The target is the nucleoid occlusion factor SlmA, from Pseudomonadota: MNDAVQSSRSELKQSRRQAILEALAVQLEQHPGERITTAKLAASLGVSEAALYRHFPSKARMFEGLIEFAEDTVFGLIRKIVDEDDNALSRCEKIMALLMGFSAKNPGISSILVGVALTGETERLRQRVSQFFDRLETQFRQILRERELTLTEAGGRPVNETASLLVAVLEGHIQQFVRSGYRQSPLQGWDAKWQLISGMLRSYA

The starting binder is a nanobody, numbered sequentially along its chain: QVQLVESGGGLVQPGRSLRLSCAASGYDPLFFGMAWYRQAPGKQRELVASISFFGIANYADSVKGRFTISRDNGKNTVYLQMNSLKPEDTAVYYCNVKDGDYWGQGTQVTVSS

Predicted structure:
């Protein structure tokens, strides 16, 4: 079998995995608050459940795959923000806006991130979502720690608490989005909210 | 608000290849899915290829097997590889978020002897 045939098979296999993840995200978006079954997912793709399990050995692995796909995309863009912007508070604002905009355009993934889509699923999935937010909080801590090292005034700003607060605000906006049936944008009023948040961060010194 | 810049067009002979690039500023265009459109003189703009957030590509029948859409998530860039170009592919090519109403100036592709 030549290299061209092997490359085509690899590309088709990867495409099928991503099509399954897309179908899962669509099902979650179209059926808010409903538990997804592999039978419904297979039906939406016009395939058997066996065809799904050829690519993902369980529904939990399909959810994990979706979380991993979202994480890779989001943190790839976070790296770009950090590379292109050298201002700590501007970086934080852009990362917050990125996550809220991502969530607004990916309602099914948003329902996973706030745990609504994980009701009745294995605890491992909640732990995987916790890892996503831990990584995001660590990113905020790194940015804010770097700011403390570059400021000319004596420090004292609560880097850890600020990072935790930003993640909590983000999670709260995503929760409001999901709870409203995807009608209340996570970005609603964001410019004014960021002015309040950043004003408090500047005045704390 | 997304700003999109198309590049890579040019004049080529039939049967040759071009690769178009769509660079997006801002931090959200990959979340909407991206698409390439084209508009020949006197014709309506038509969808050529699209790629979803999940990387699922779709193509117009007229370009299937010849064109490939792809993306680089880390660079927020989408590409259109156009092989075996025909005179009928002559058009201005635009990238856009799927179902978006933001249009740049596009990039001209001309396929002629």
């Amino acid at each position: 079998m030549n290299d061209a045939v092997q490359s085509s098979r690899s590309e088709l296999k990867q495409s099928r995995r991503q099509a399954i993840l897309e179908a899962l995200a669509v099902q979650l978006e179209q059926h808010p608050g409903e538990r997804i079954t592999t039978a419904k997912l297979a039906a939406s793709l016009g395939v058997s459940e066996a065809a799904l399990y050829r690519h993902f050995p369980s529904k939990a692995r399909m959810f994990e795959g979706l979380i991993e796909f979202a994480e890779d995309t989001v943190f790839g863009l976070i790296r770009k923000i950090v590379d292109e912007d050298d201002n700590a508070l501007s970086r934080c604002e852009k990362i917050m806006a990125l996550l809220m905009g991502f969530s607004a355009k990916n309602p099914g993934i948003s329902s996973i991130l706030v745990g609504v889509a994980l009701t009745g699923e294995t605890e491992r999935l909640r732990q995987r979502v916790s890892q996503f937010f831990d990584r995001l909080e660590t990113q905020f801590r790194q940015i804010l720690r770097e700011r403390e090292l570059t400021l000319t005034e004596a420090g004292g700003r609560p880097v850890n608490e600020t990072a935790s607060l930003l993640v909590a605000v983000l999670e709260g906006h995503i929760q409001q989005f999901v709870r409203s049936g995807y009608r209340q944008s996570p970005l609603q009023g964001w410019d004014a909210k960021w002015q309040l948040i950043s004003g408090m961060l500047r005045s704390y010194a | 608000q997304v700003q999109l810049v198309e590049s890579g067009g040019g004049l080529v002979q039939p049967g040759r290849s071009l690769r178009l690039s769509c660079a997006a500023s801002g931090y959200d265009p990959l979340f909407f899915g991206m698409a390439w459109y084209r508009q020949a003189p006197g014709k309506q703009r038509e969808l050529v290829a699209s790629i979803s957030f999940f990387g699922i590509a779709n193509y117009a029948d007229s370009v299937k097997g010849r064109f490939t859409i792809s993306r680089d998530n880390g660079k927020n860039t989408v590409y259109l590889q156009m092989n075996s170009l025909k005179p009928e592919d002559t058009a201005v090519y635009y990238c856009n978020v799927k179902d978006g109403d933001y249009w740049g100036q596009g990039t001209q592709v001309t396929v002629s002897s």

The structures and changes in binding we discuss are all predicted, not measured.

We begin with p.Ser52Asp + p.Phe53Ile + p.Phe54Asn, in the binder's CDR2. Between this variant and the starting design, our incumbent, the better predicted binder is the incumbent. There, Ser52 hydrogen-bonds to SlmA's Glu22, while Phe53 and Phe54 cover a greasy patch including SlmA's Leu21, Leu66, Phe69 and Phe102. The variant finds no reliable pose. Losing the rings could explain that, as could putting an acid beside an acid.

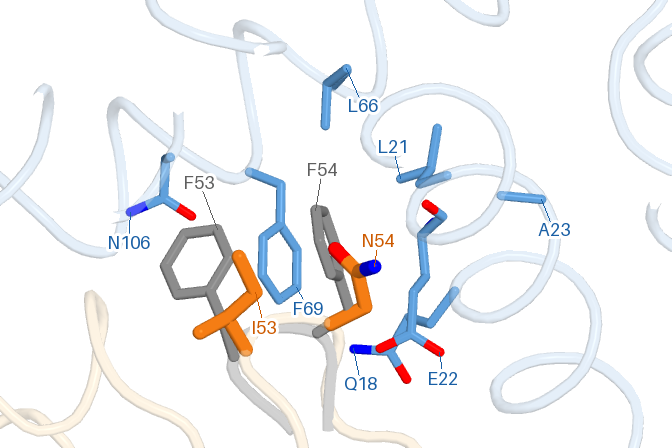
Here p.Phe53Ile and p.Phe54Asn are laid onto the earlier pose near SlmA's Glu22, Leu66 and Phe69, with old side chains gray, new ones orange and target residues blue. In every panel, a dashed line is a polar contact in that particular model; the discussion ignores those that don't recur across predictions.

Against the target, the p.Phe31Gly + p.Ser52Gly design is predicted to perform worse than the incumbent. Phe31, in CDR1, normally rests on SlmA's Thr73, Leu77, Leu98 and Phe102. The glycines remove both that ring and the hydroxyl at binder position 52, and no convincing pose emerges. We cannot separate the two losses.

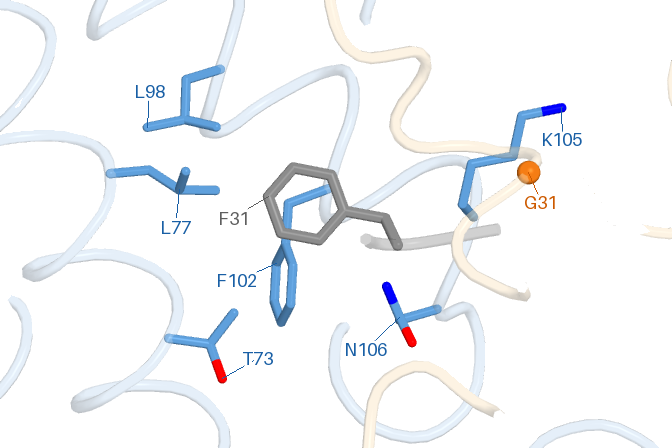
We see p.Phe31Gly laid onto the earlier pose, by SlmA's Thr73, Leu77, Leu98 and Phe102.

The binder bearing p.Asp28Glu is predicted to engage the target far more tightly, and it becomes the incumbent. Yet neither acid keeps steady contact with SlmA. Instead, the binder's Pro29 gains SlmA's Leu98 and its Phe31 gains Gly101 and Lys105, while its Phe32 leaves Lys105 and its Phe54 loses a backbone hydrogen bond to Gln18. Perhaps CDR1 settles differently, but the contacts give no direct explanation.

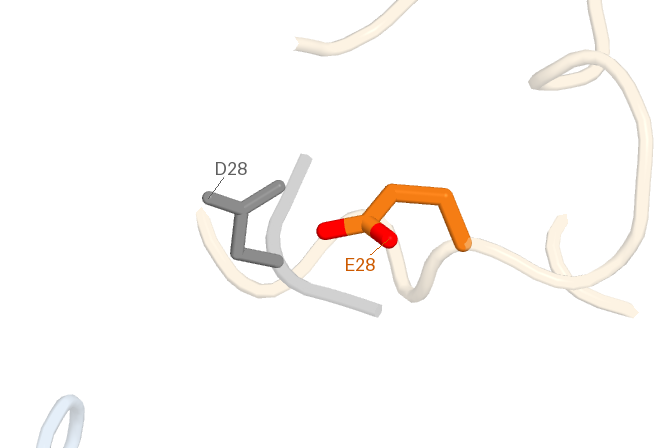
This is p.Asp28Glu, with the old binder laid onto the new pose and no target residue near enough to draw.

The predicted affinity conferred by p.Ser52Thr roughly equals that of the incumbent. Threonine preserves the hydrogen bond to SlmA's Glu22 and adds some packing against it. The extra methyl seems tolerated without being useful, so we keep serine.

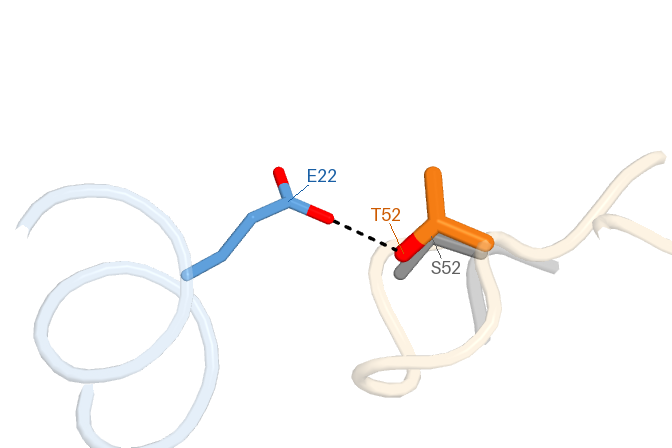
Here p.Ser52Thr is shown with SlmA's Glu22.

As for p.Gly55Gln, in CDR2, the model has it binding more loosely than the incumbent. Either residue only grazes SlmA's Gln18. Elsewhere, the binder's Phe32 returns to SlmA's Lys105, its Pro29 leaves Leu98, and its framework Gly74 loses a backbone hydrogen bond to Leu77. The loop may prefer glycine's flexibility.

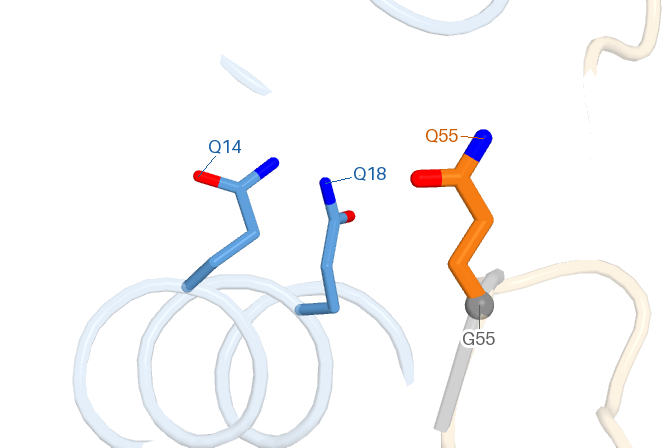
We see p.Gly55Gln alongside SlmA's Gln14 and Gln18.

In the p.Phe31Met variant, the computed bond with the target is weaker than in the incumbent. Methionine retains SlmA's Leu77, Leu98 and Phe102 and gains a backbone hydrogen bond with Asn106, but gives up Gly101 and Lys105. Other contacts reshuffle, with the binder's Pro29, Asn73 and Gly74 losing their holds. A flexible chain probably fits here less well than a flat ring.

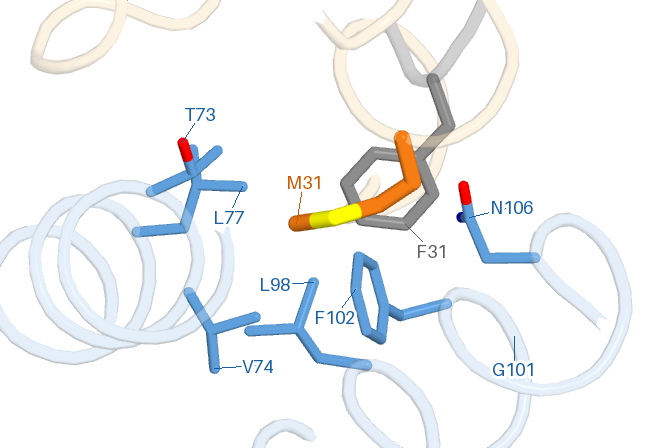
This is p.Phe31Met among SlmA's Leu77, Leu98, Gly101, Phe102 and Asn106.

Between p.Phe53Val + p.Gly55Val and the incumbent, the better predicted binder is the incumbent, by a wide margin. Its Phe53 lies against SlmA's Phe69, Phe102 and Asn106, whereas the variant has no dependable pose. Valine may be too short to replace the ring, too restrictive to replace the glycine, or both.

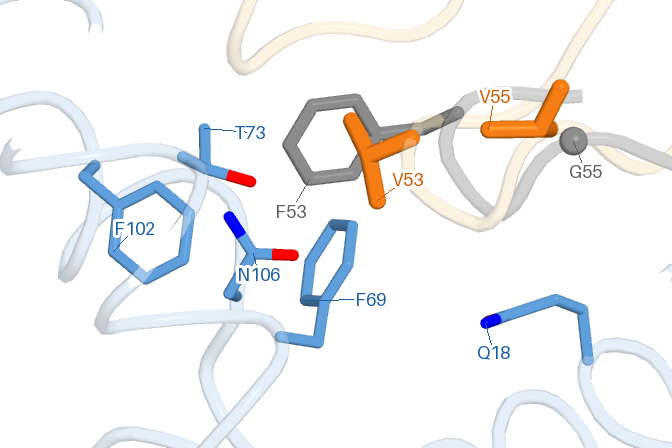
Here p.Phe53Val and p.Gly55Val appear with SlmA's Gln18, Phe69 and Phe102.

Against the target, p.Phe53Leu + p.Gly55Met is expected to perform far worse than the incumbent. Leucine reaches SlmA's Phe69 but misses Phe102 and Asn106, and methionine finds no lasting partner. Being hydrophobic may not suffice at binder position 53, though the replacement at 55 clouds that reading.

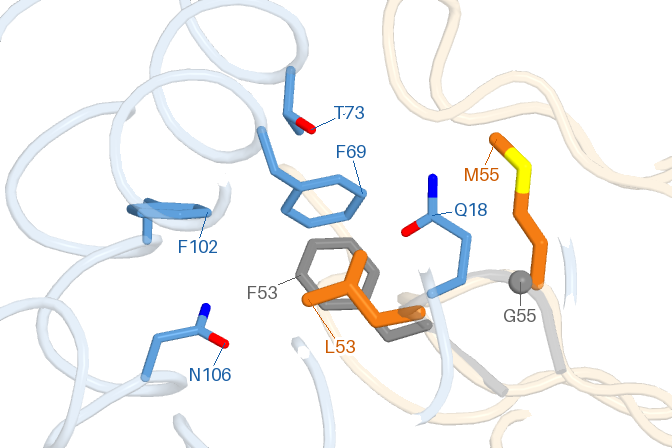
We see p.Phe53Leu and p.Gly55Met near SlmA's Gln18, Phe69, Phe102 and Asn106.

The binder bearing p.Phe32Ser engages the target more tightly in the prediction, and it takes over as incumbent. Neither the old nor the new CDR1 residue holds on to SlmA. However, Asp99, in CDR3, now forms a salt bridge with SlmA's Lys105. The binder's Tyr27 also trades SlmA's Lys94 for Leu98, which its Pro29 leaves. Removing the ring may give the charged pair room to meet.

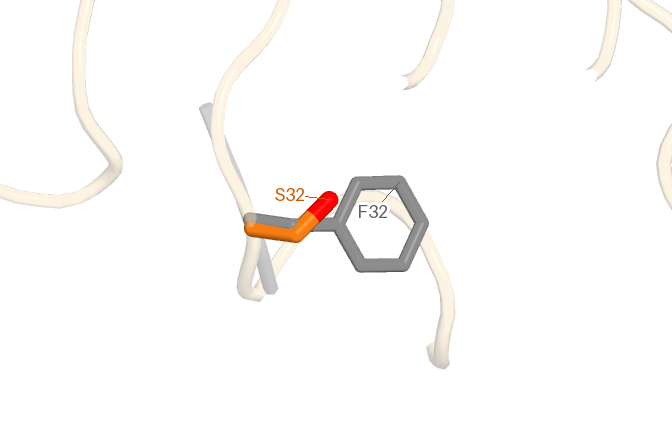
This is p.Phe32Ser, with no target residue close enough to draw.

The predicted affinity conferred by p.Leu30Ile + p.Ile56Val exceeds that of the incumbent, so both replacements go forward. Binder position 30 stays clear of the target. Val56, in CDR2, keeps SlmA's Gln18 and Ala19 and adds Glu22. The binder's Pro29 regains SlmA's Leu98 as its Tyr27 lets go, and its Phe54 leaves Leu21. These modest shifts do not tell us which replacement helps.

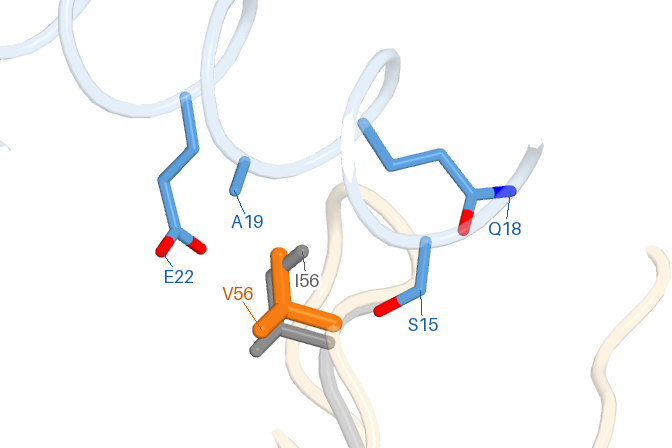
Here p.Ile56Val is shown beside SlmA's Ser15, Gln18, Ala19 and Glu22.

As for p.Gly26Ile + p.Phe31Tyr + p.Asp99Glu, the model has it binding far more tightly, making it our incumbent. Where glycine merely brushed SlmA's Lys80 and Glu84, Ile26 in CDR1 packs against both, and against Leu77 and Ile81. Tyr31 keeps SlmA's Phe102 and Lys105 but releases Leu77 and Gly101, and Glu99 maintains the salt bridge to Lys105. The new hydrophobic packing is a tempting explanation, but no design tests it alone.

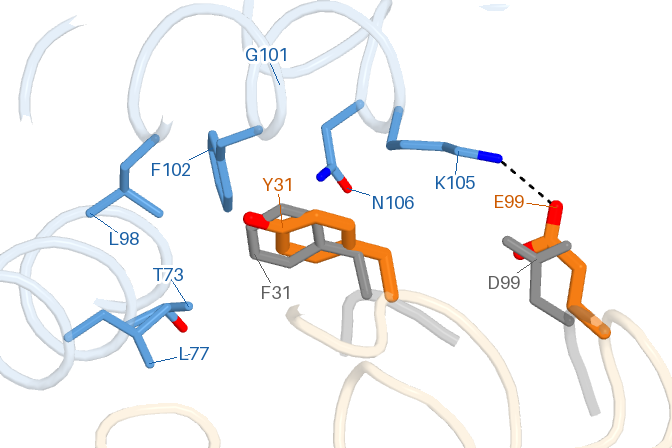
We see p.Phe31Tyr and p.Asp99Glu with SlmA's Leu77, Gly101, Phe102 and Lys105.

In the p.Tyr31Asn + p.Phe53Glu variant, the computed bond with the target is far weaker than in the incumbent. Asn31 keeps SlmA's Lys105 and hydrogen-bonds to Asn106, but loses Phe102. Glu53 abandons SlmA's Phe69, Thr73 and Phe102 and sits near the like-charged Glu22. The binder's Ile26 loses most of its packing too. Uncovering greasy surface and adding repulsion probably outweigh the new hydrogen bond.

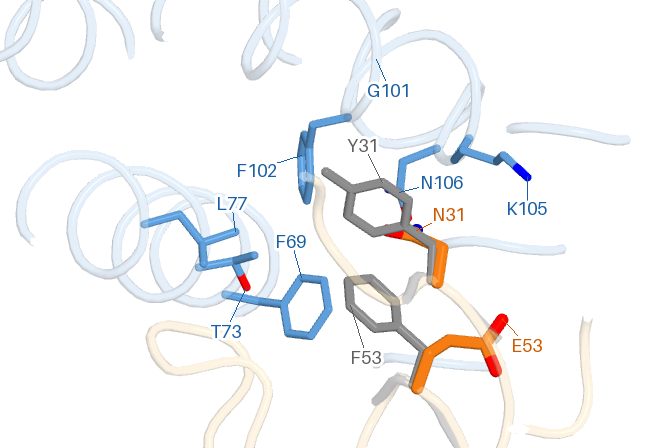
This is p.Tyr31Asn with p.Phe53Glu, near SlmA's Phe69, Thr73, Phe102, Lys105 and Asn106.

Between p.Tyr27Gly + p.Tyr31Phe + p.Phe54Tyr and the incumbent, the prediction strongly favors the incumbent. Glycine forfeits the hydrogen bond from CDR1's Tyr27 to SlmA's Glu84, along with its packing on Lys94. Phe31 recovers SlmA's Leu77 and Gly101, while Tyr54 exchanges Ile109 for a hydrogen bond to Asn106. Losing the binder's Tyr27 may be the cost, though a hydroxyl in the greasy site around its position 54 could also hurt.

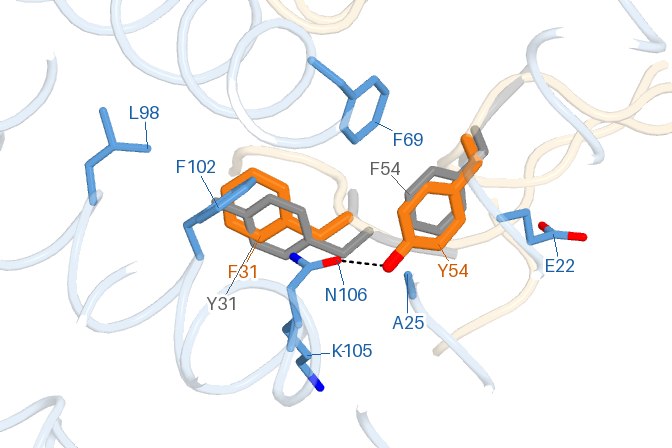
Here p.Phe54Tyr and p.Tyr31Phe appear among SlmA's Glu22, Phe69, Phe102, Lys105 and Asn106.

Against the target, p.Phe54Asp is predicted to perform far worse than the incumbent. The binder's Phe54 nestles among SlmA's Glu22, Ala25, Leu66, Phe69 and Ile109, and with aspartate no trustworthy pose remains. A short acid presumably suits neither the hydrophobic walls nor the neighboring glutamate.

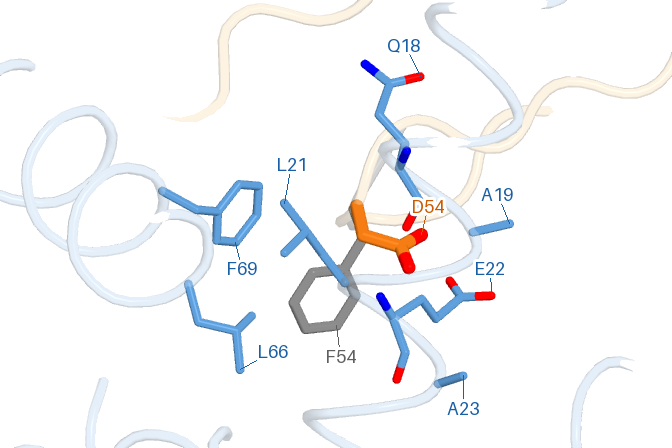
We see p.Phe54Asp laid onto the earlier pose, by SlmA's Leu21, Glu22, Leu66 and Phe69.

The binder bearing p.Phe54Gln is expected to engage the target less tightly than the incumbent does. Glutamine still touches SlmA's Glu22 and Phe69, but not Ala25, Leu66 or Ile109, and the binder's framework Thr68 loses its hydrogen bond to SlmA's Glu11. A neutral amide seems less disruptive than an acid, yet fills the site poorly.

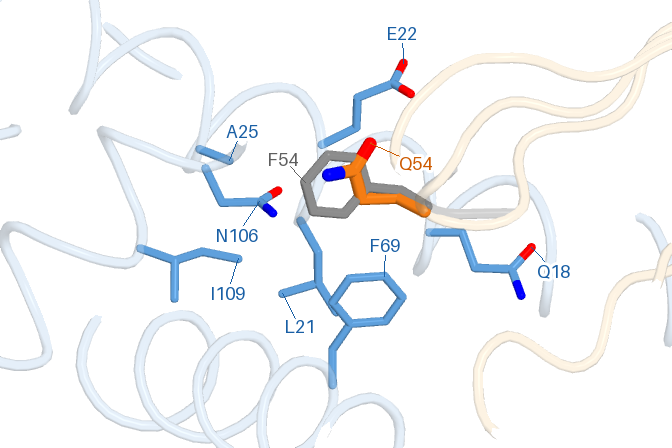
This is p.Phe54Gln with SlmA's Glu22, Ala25, Phe69 and Ile109.

Our best design therefore carries p.Gly26Ile + p.Asp28Glu + p.Leu30Ile + p.Phe31Tyr + p.Phe32Ser + p.Ile56Val + p.Asp99Glu. It is predicted to bind far better than the start, with a confidently modelled interface.

Its sequence is: QVQLVESGGGLVQPGRSLRLSCAASIYEPIYSGMAWYRQAPGKQRELVASISFFGVANYADSVKGRFTISRDNGKNTVYLQMNSLKPEDTAVYYCNVKEGDYWGQGTQVTVSS

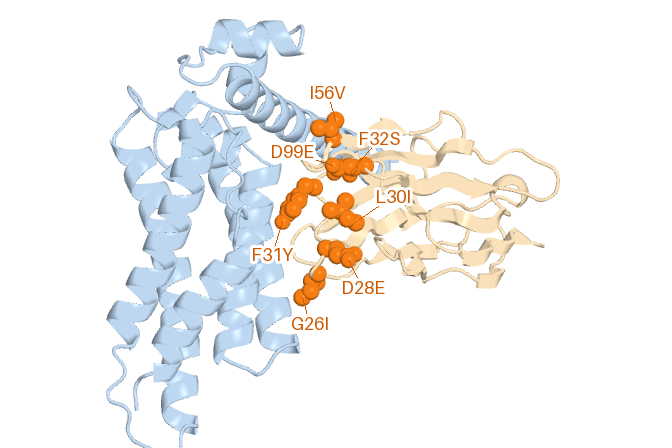
The whole final complex shows SlmA in pale blue and the binder in pale orange, with side chains that differ from the start as orange spheres.

So what does SlmA want? The predictions favor aromatic rings on its hydrophobic helical surface: the binder's Phe54 against SlmA's Ala25, Leu66, Phe69 and Ile109, its Phe53 across Phe69 and Phe102, and a ring at its position 31 against Phe102 and Lys105. The evidence is cleanest at 54 and 31, where single replacements test it. The best design extends that packing with Ile26 and Pro29 on SlmA's Leu77, and Val56 on Gln18 and Ala19.

Around this core, the favored binder offers a small hydroxyl at 52 for SlmA's Glu22, Tyr27 for Glu84, and an acid at 99 for Lys105, with further contacts from its framework. Its Glu28 and Ser32 appear to help indirectly. The predictions argue against acids facing SlmA's Glu22, against enlarging the binder's Gly55, and against trading its contacting rings for smaller or polar side chains, even when a new hydrogen bond comes in return.